Binding a PhzF family protein with a minibinder

The surface that the binder covers on this target, a PhzF family phenazine biosynthesis protein from Actinomycetes, is made of an exposed strand edge, the start of a neighbouring helix and the loops around them. The binder is a 66-residue miniprotein. All structures and binding outcomes described here come from computation rather than measurement.

Target sequence: MTSLPRHRPFAQVDVFSAEPCRGNPVAVVLDGSDLTDEQMARFARWTNLSETTFVLPPTSPDADYRLRIFTPDRELPFAGHPTLGSARAWLAAGNSPHTPVLVQECAAGLVRIHPSPDDDAALAF

Starting binder sequence: GKKKATVRLIFTNEETGRTGILELEIIFDSDDDEEVFERALKIVKPDLEPYEGMKVKVIITIEDDD

Modelled complex:
């Protein structure tokens, strides 16, 4: 902790359910800036959800945001469920991607997110 | 040489029929197709575990990144 505590936007998102609180929820910290690795890991252990994610400023000019993904036990380079949940939370917070395709930066690289295919029903995006 | 794995994950909610498509390109410091496939698969393996009411299809394409 290098500064005064502050409140950070947080969402818990049911990614795969049309009904609230029936899905496999992911916890999303929409501003993970200035958190240490230890702080992120401790928070993810405390939530004890399948995954907890932290949205960070991107380092690539091609990305809309950077995402770090934690289970209660470790950090993952990529996971699809938390990617979908974090994208939904990021959009719901009023953010806009640079293009119609949302681009996430994570340890596995850049992930293009297509939550609403032309002819199919969208996931709860 | 390096290889590029393009991984497409297609999630389908079996109750609603809704789909989500994720696509990532991963560059590996390897010219061995079998090694690259296994490493790419390992990255997405947690997503292949069944979620209640969800179907996941994965497509992995490997090509030279020259």
């Amino acid at each position: 902790m290098t500064s005064l505590p502050r409140h950070r936007p947080f969402a818990q998102v049911d990614v795969f359910s049309a009904e609230p609180c029936r899905g496999n929820p992911v916890a999303v910290v929409l501003d993970g800036s200035d958190l240490t690795d230890e702080q992120m890991a401790r928070f993810a252990r405390w939530t004890n959800l399948s995954e907890t994610t932290f949205v960070l400023p991107p380092t690539s000019p091609d990305a809309d945001y950077r995402l770090r993904i934690f289970t209660p036990d470790r950090e993952l380079p990529f996971a699809g469920h938390p990617t979908l949940g974090s994208a939904r939370a990021w959009l719901a917070a009023g953010n806009s991607p640079h293009t119609p395709v949302l681009v996430q930066e994570c340890a596995a690289g850049l992930v293009r997110i297509h939550p609403s295919p032309d002819d199919d029903a969208a996931l709860a995006f | 040489g390096k290889k590029k794995a393009t991984v497409r994950l297609i999630f389908t909610n079996e109750e609603t029929g809704r789909t989500g498509i994720l696509e990532l390109e991963i560059i590996f410091d390897s010219d061995d197709d079998e090694e690259v496939f296994e490493r790419a698969l390992k990255i997405v393996k947690p997503d292949l575990e069944p979620y209640e009411g969800m179907k996941v299809k994965v497509i992995i394409t490997i090509e030279d990144d020259d």

In the starting model, the binder's second strand runs alongside the target's strand, with backbone hydrogen bonds from binder I21 to target H114 and from binder E23 to target R112. Target F78 is surrounded by binder L9, L22, L24, I43 and V44, and target F16 by binder F11, Y51 and M54. Binder D47 hydrogen-bonds to the backbone of target G80 and H81 at the start of the helix. Every mutation below is made in the binder, and each variant is compared with the current lead, which at first is the starting design.

The first variant combines L9F and E23K, and its predicted binding is much weaker. L9, in the first strand, originally lies against target F78, while E23 pairs with the backbone of target R112. The variant cannot be placed reliably on the target, so its contacts are unknown. Phenylalanine may crowd F78, and lysine may be repelled by R112, but the pair does not show which matters more.

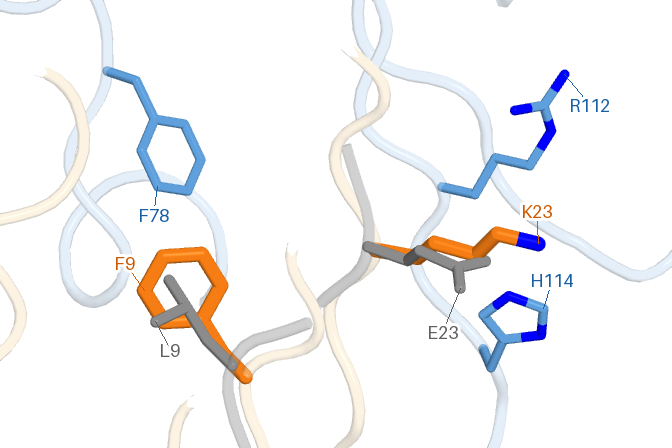
L9F and E23K near target F78, R112 and H114, with old side chains in gray, new ones in orange and target residues in blue. Throughout, dashed lines are the polar contacts of just the one model drawn; the description keeps to bonds found in a majority of the models.

F11Y leaves predicted binding about the same. In the first strand, F11 touches target F16, G80 and L84. Tyrosine keeps F16 and L84 but loses G80. The ring appears to do the useful work, with the added hydroxyl bringing no net benefit, and F11 stays.

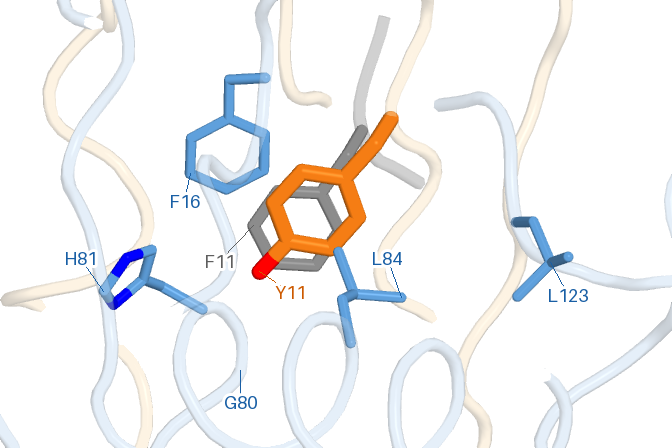
F11Y among target F16, G80, H81, L84 and L123.

With E25S, the design performs much as before in silico. E25, in the second strand, only grazes target A108 and L110, and serine does likewise. Elsewhere, binder N13 gains contact with target F125. The glutamate seems to contribute little in this pose, but its removal offers no advantage and is not adopted.

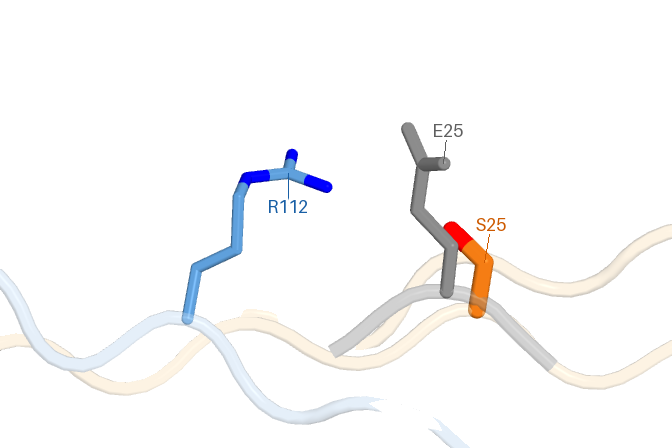
E25S beside target R112.

L22R together with Y51H underperforms badly in silico. L22 sits in the middle of the interface among target F78, G80, T83, L84 and I113, and Y51 reaches from a loop to target F16 and H81. No dependable pose emerges for the variant. Burying a charge in the leucine's largely nonpolar site would be costly, although the smaller, more polar histidine may share the blame.

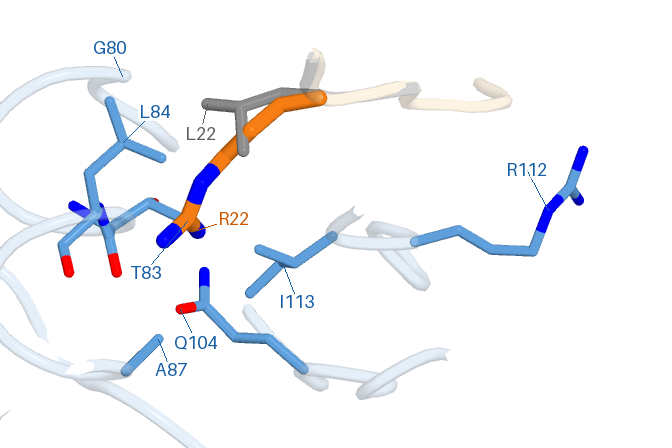
L22R, with the variant laid onto the earlier design's pose, near target G80, T83, L84, R112 and I113.

Predicted binding is weaker for the pair R18M and M54W. R18 originally brushes target L123 and A124, and M54, in the third strand, rests against target F16. Neither replacement holds a lasting contact with the target. Tryptophan may be too bulky to take the flexible methionine's place beside F16, but the effect of losing the arginine cannot be separated from this.

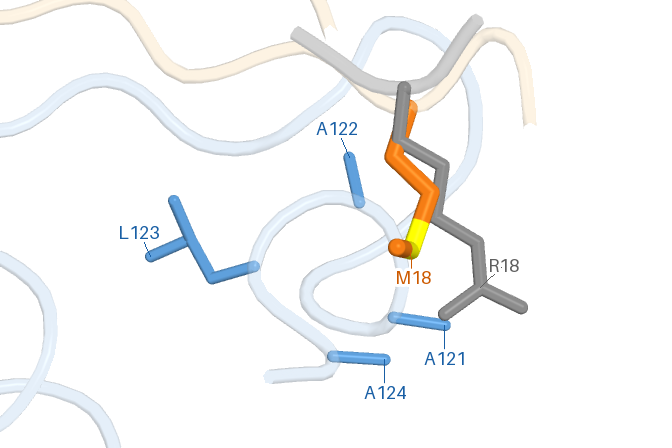
R18M beside target A121, A122, L123 and A124.

G20F produces no clear change in predicted binding. Glycine at this second-strand position makes no persistent contact with the target, whereas phenylalanine reaches target L84 and F125. There is evidently room for a ring on this nonpolar patch, but the added contact does not improve this design, and the current lead keeps its glycine.

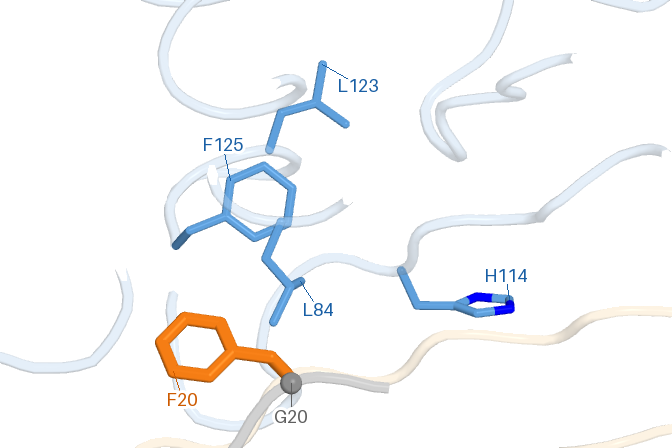
G20F near target L84, H114, L123 and F125.

The variant carrying F11R and L22Y underperforms in silico. Both original side chains touch target G80 and L84, with F11 extending to F16 and L22 to F78, T83 and I113. The variant's placement is too uncertain to assign new contacts. A charge at one position and a larger, hydroxyl-bearing ring at the other could each disturb this nonpolar centre.

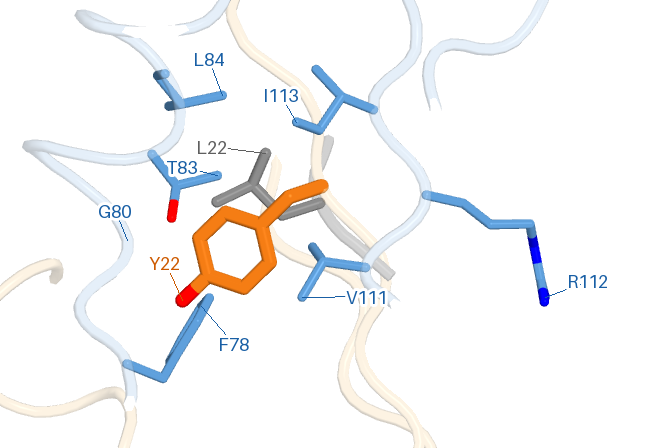
L22Y among target F78, G80, T83, L84, V111 and I113.

For R18F, predicted binding is essentially unchanged. The arginine's faint contact with target L123 and A124 gives way to a ring lying against target V15, F16 and L84, and binder T16 now meets target A18. The extra nonpolar contact brings no advantage, so R18 stays. That arginine can be replaced without penalty hints that M54W caused the earlier loss, though methionine at position 18 is never tested alone.

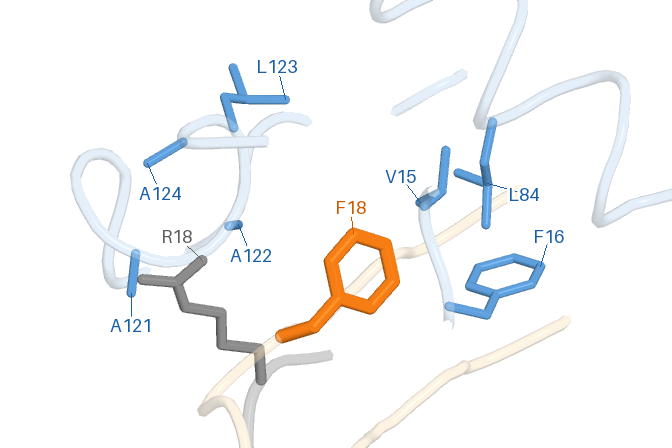
R18F near target V15, F16, L84, L123 and A124.

I21F also performs on a par with the current lead in silico. Like isoleucine, phenylalanine hydrogen-bonds through its backbone to target H114 and leans against that residue. A salt bridge appears between binder E25 and target R112, without overall benefit. Backbone pairing is available to either residue, which may explain the tolerance, and I21 is retained.

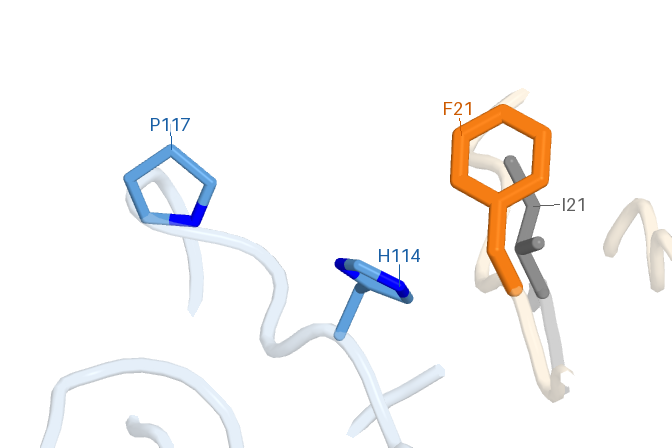
I21F beside target H114 and P117.

E23D makes predicted binding stronger. Aspartate preserves the backbone pairing with target R112 and adds a hydrogen bond to target H114. Farther along the strand, binder L24 gains contact with target A108, and binder E25 forms both a backbone hydrogen bond with target L110 and a salt bridge with R112. The shorter acid probably places its carboxylate well for the histidine and lets the strands pair over a longer stretch. This variant becomes the current lead.

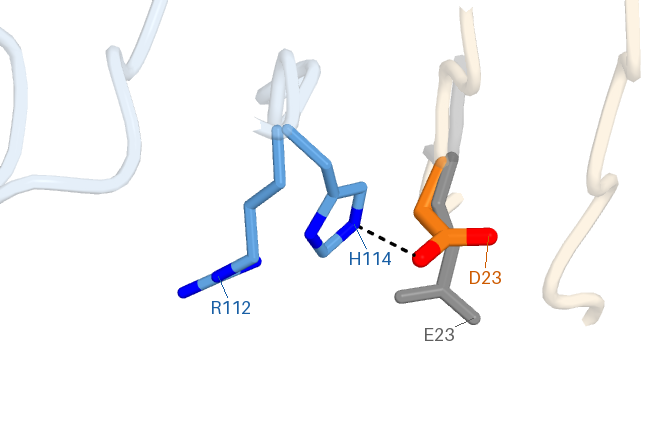
E23D beside target R112 and H114.

On that background, M54L leaves predicted binding about level. Leucine lies against target F16 as methionine does, suggesting that a medium-sized nonpolar side chain is enough here. A salt bridge between binder R18 and target D119 disappears at no evident cost. The mutation is not carried forward.

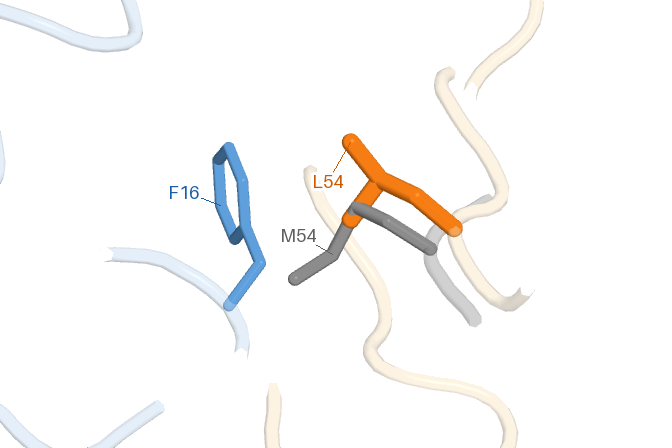
M54L beside target F16.

T19N makes no appreciable difference in silico. Threonine and asparagine both merely skim target A124. Exchanging small polar residues at the margin of the interface would be expected to matter little, and T19 remains.

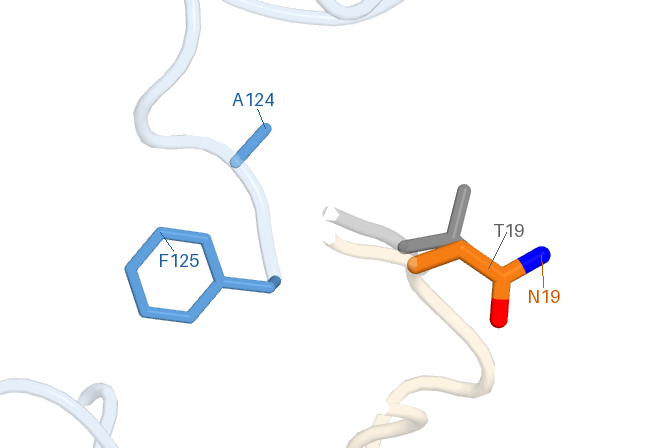
T19N near target A124 and F125.

With L22I, predicted binding is weaker. In the current lead, L22 touches target G80, T83, L84, V111 and I113. Isoleucine keeps most of these and picks up F78, but loses I113. The two side chains are the same size and similarly hydrophobic, so shape is the likely cause: isoleucine branches nearer the backbone and seems to fill this site less well.

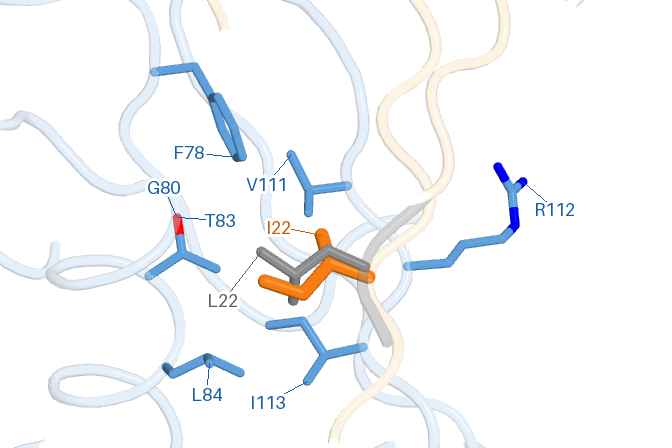
L22I among target F78, G80, T83, L84, V111 and I113.

E15R combined with G20F outperforms the current lead in silico. G20 only skirts target A124 and F125, and the new ring settles against L84 and F125. Loop residue E15 lightly touches target A18, whereas the new arginine lies near target R22, a meeting of like charges that would ordinarily be unfavorable. Binder R18 also loses its salt bridge with target D119 and its contact with A124. The ring is the easier gain to rationalize, yet G20F alone was neutral on the starting design, so the improvement may depend on E15R, on D23 or on the combination. Both mutations join E23D in the current lead.

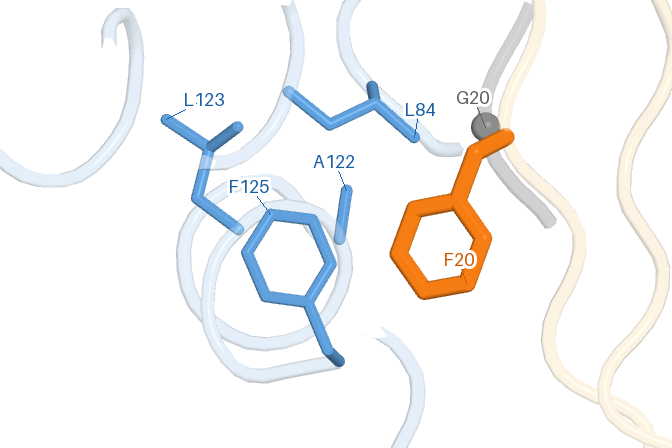
G20F near target L84, A122, L123 and F125.

Predicted binding weakens when L24V and E25K are introduced together. L24 spans target F78, A108, G109 and V111, while the shorter valine reaches only F78 and V111. Lysine keeps the backbone bond to target L110 but loses the glutamate's salt bridge with R112, and the return of the bridge from binder R18 to target D119 does not compensate. Reduced nonpolar contact and the charge reversal are both plausible causes.

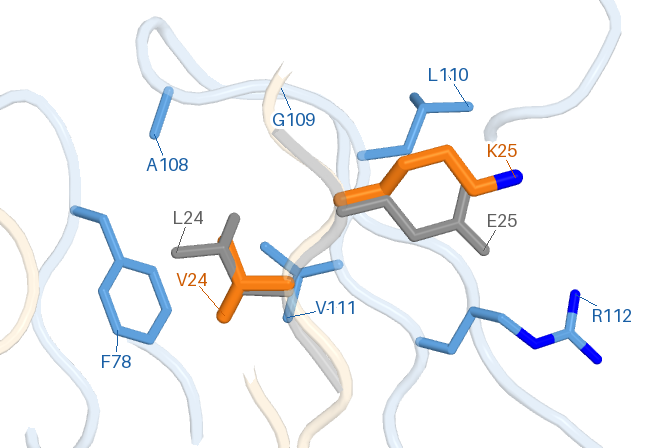
L24V and E25K near target F78, A108, G109, L110, V111 and R112.

V36A underperforms in silico. Neither valine nor alanine at this position in the binder's helix makes sustained contact with the target, but the interface shifts. Binder L24 loses target A108 and G109, and binder E25 loses its backbone bond to target L110. At the strand's other end, binder T19 pairs with target S116 and binder F20 meets target A124. The valine may support the binder's own fold in a way that keeps the strand aligned.

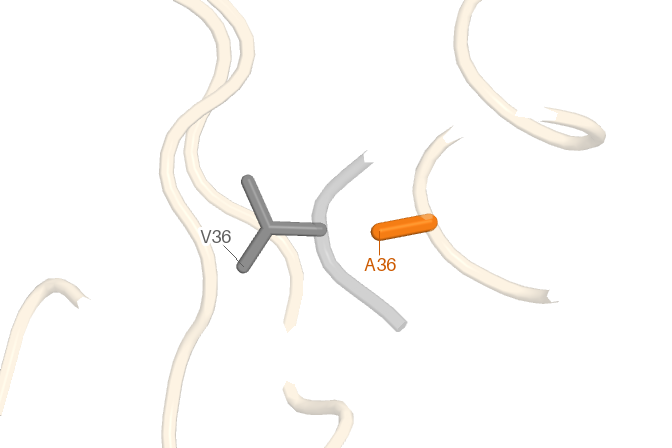
V36A, with no target residue close enough to be drawn.

For D23N with I26V, predicted binding is far weaker. Asparagine keeps the backbone bond to target R112 and the hydrogen bond to H114, and valine grazes target A108 just as isoleucine does, so the contacts do not explain the loss. The missing negative charge beside R112 could matter, as could poorer packing within the binder at position 26.

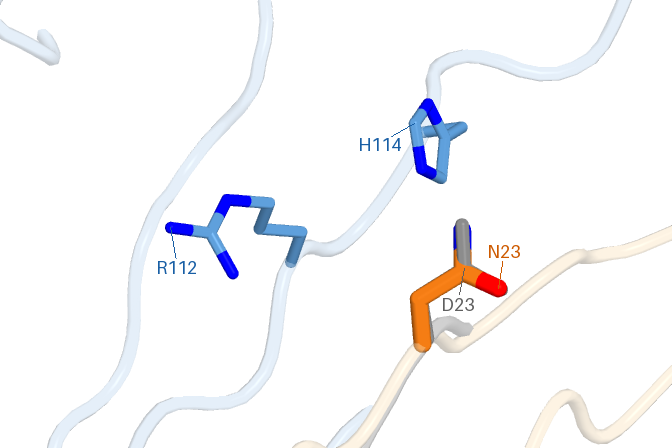
D23N beside target R112 and H114.

D23E paired with I26F falls well short of the current lead in silico. Glutamate retains the backbone pairing, lies against target R112 and H114 and forms a salt bridge with R112, but lacks the hydrogen bond to H114. Phenylalanine makes fuller contact with target A108 than isoleucine does, and binder L22 gains target F78. Meanwhile, binder L24 loses A108 and G109, and binder E25 loses its backbone bond to L110. Undoing E23D probably accounts for part of the drop, and the bulky ring may add to it.

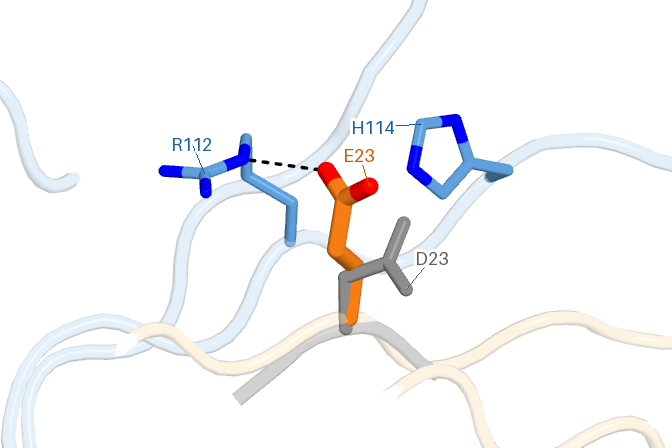
D23E beside target R112 and H114.

The best design overall carries E15R, G20F and E23D. Its predicted binding is much stronger than that of the starting design, and its interface is modelled with confidence.

Final binder sequence: GKKKATVRLIFTNERTGRTFILDLEIIFDSDDDEEVFERALKIVKPDLEPYEGMKVKVIITIEDDD

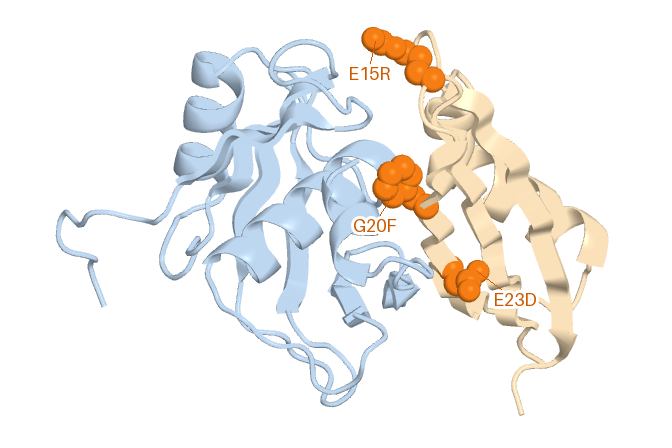
The whole final complex, with the target in pale blue, the binder in pale orange and the side chains that differ from the start as orange spheres.

On this target, the predictions favor a binder strand that pairs with the backbone of target L110, R112 and H114, using binder positions 25, 23 and 21. Aspartate is preferred at binder position 23, where it also hydrogen-bonds to H114, and in the best design binder E25 bridges to R112. Beside the paired strands, the models favor leucine at binder position 22, with L9, L24, I43 and V44 retained around target F78. An aromatic residue at position 11 and methionine or leucine at position 54 suit target F16. Binder D47 and Y51 remain at the start of the target's helix, though neither is tested alone. Phenylalanine at position 20 covers target L84 and F125, with a predicted gain seen only alongside R15 and D23. Binder positions 18, 19 and 21 show some tolerance for other side chains.

The predictions argue against isoleucine at binder position 22 and against trimming V36 to alanine, even though it lies outside the interface. With less certainty, because the mutations come in pairs, they also discourage charges in the nonpolar centre, lysines near target R112, bulky rings at binder positions 9, 22 and 54, a shorter side chain at position 24, and changes to I26.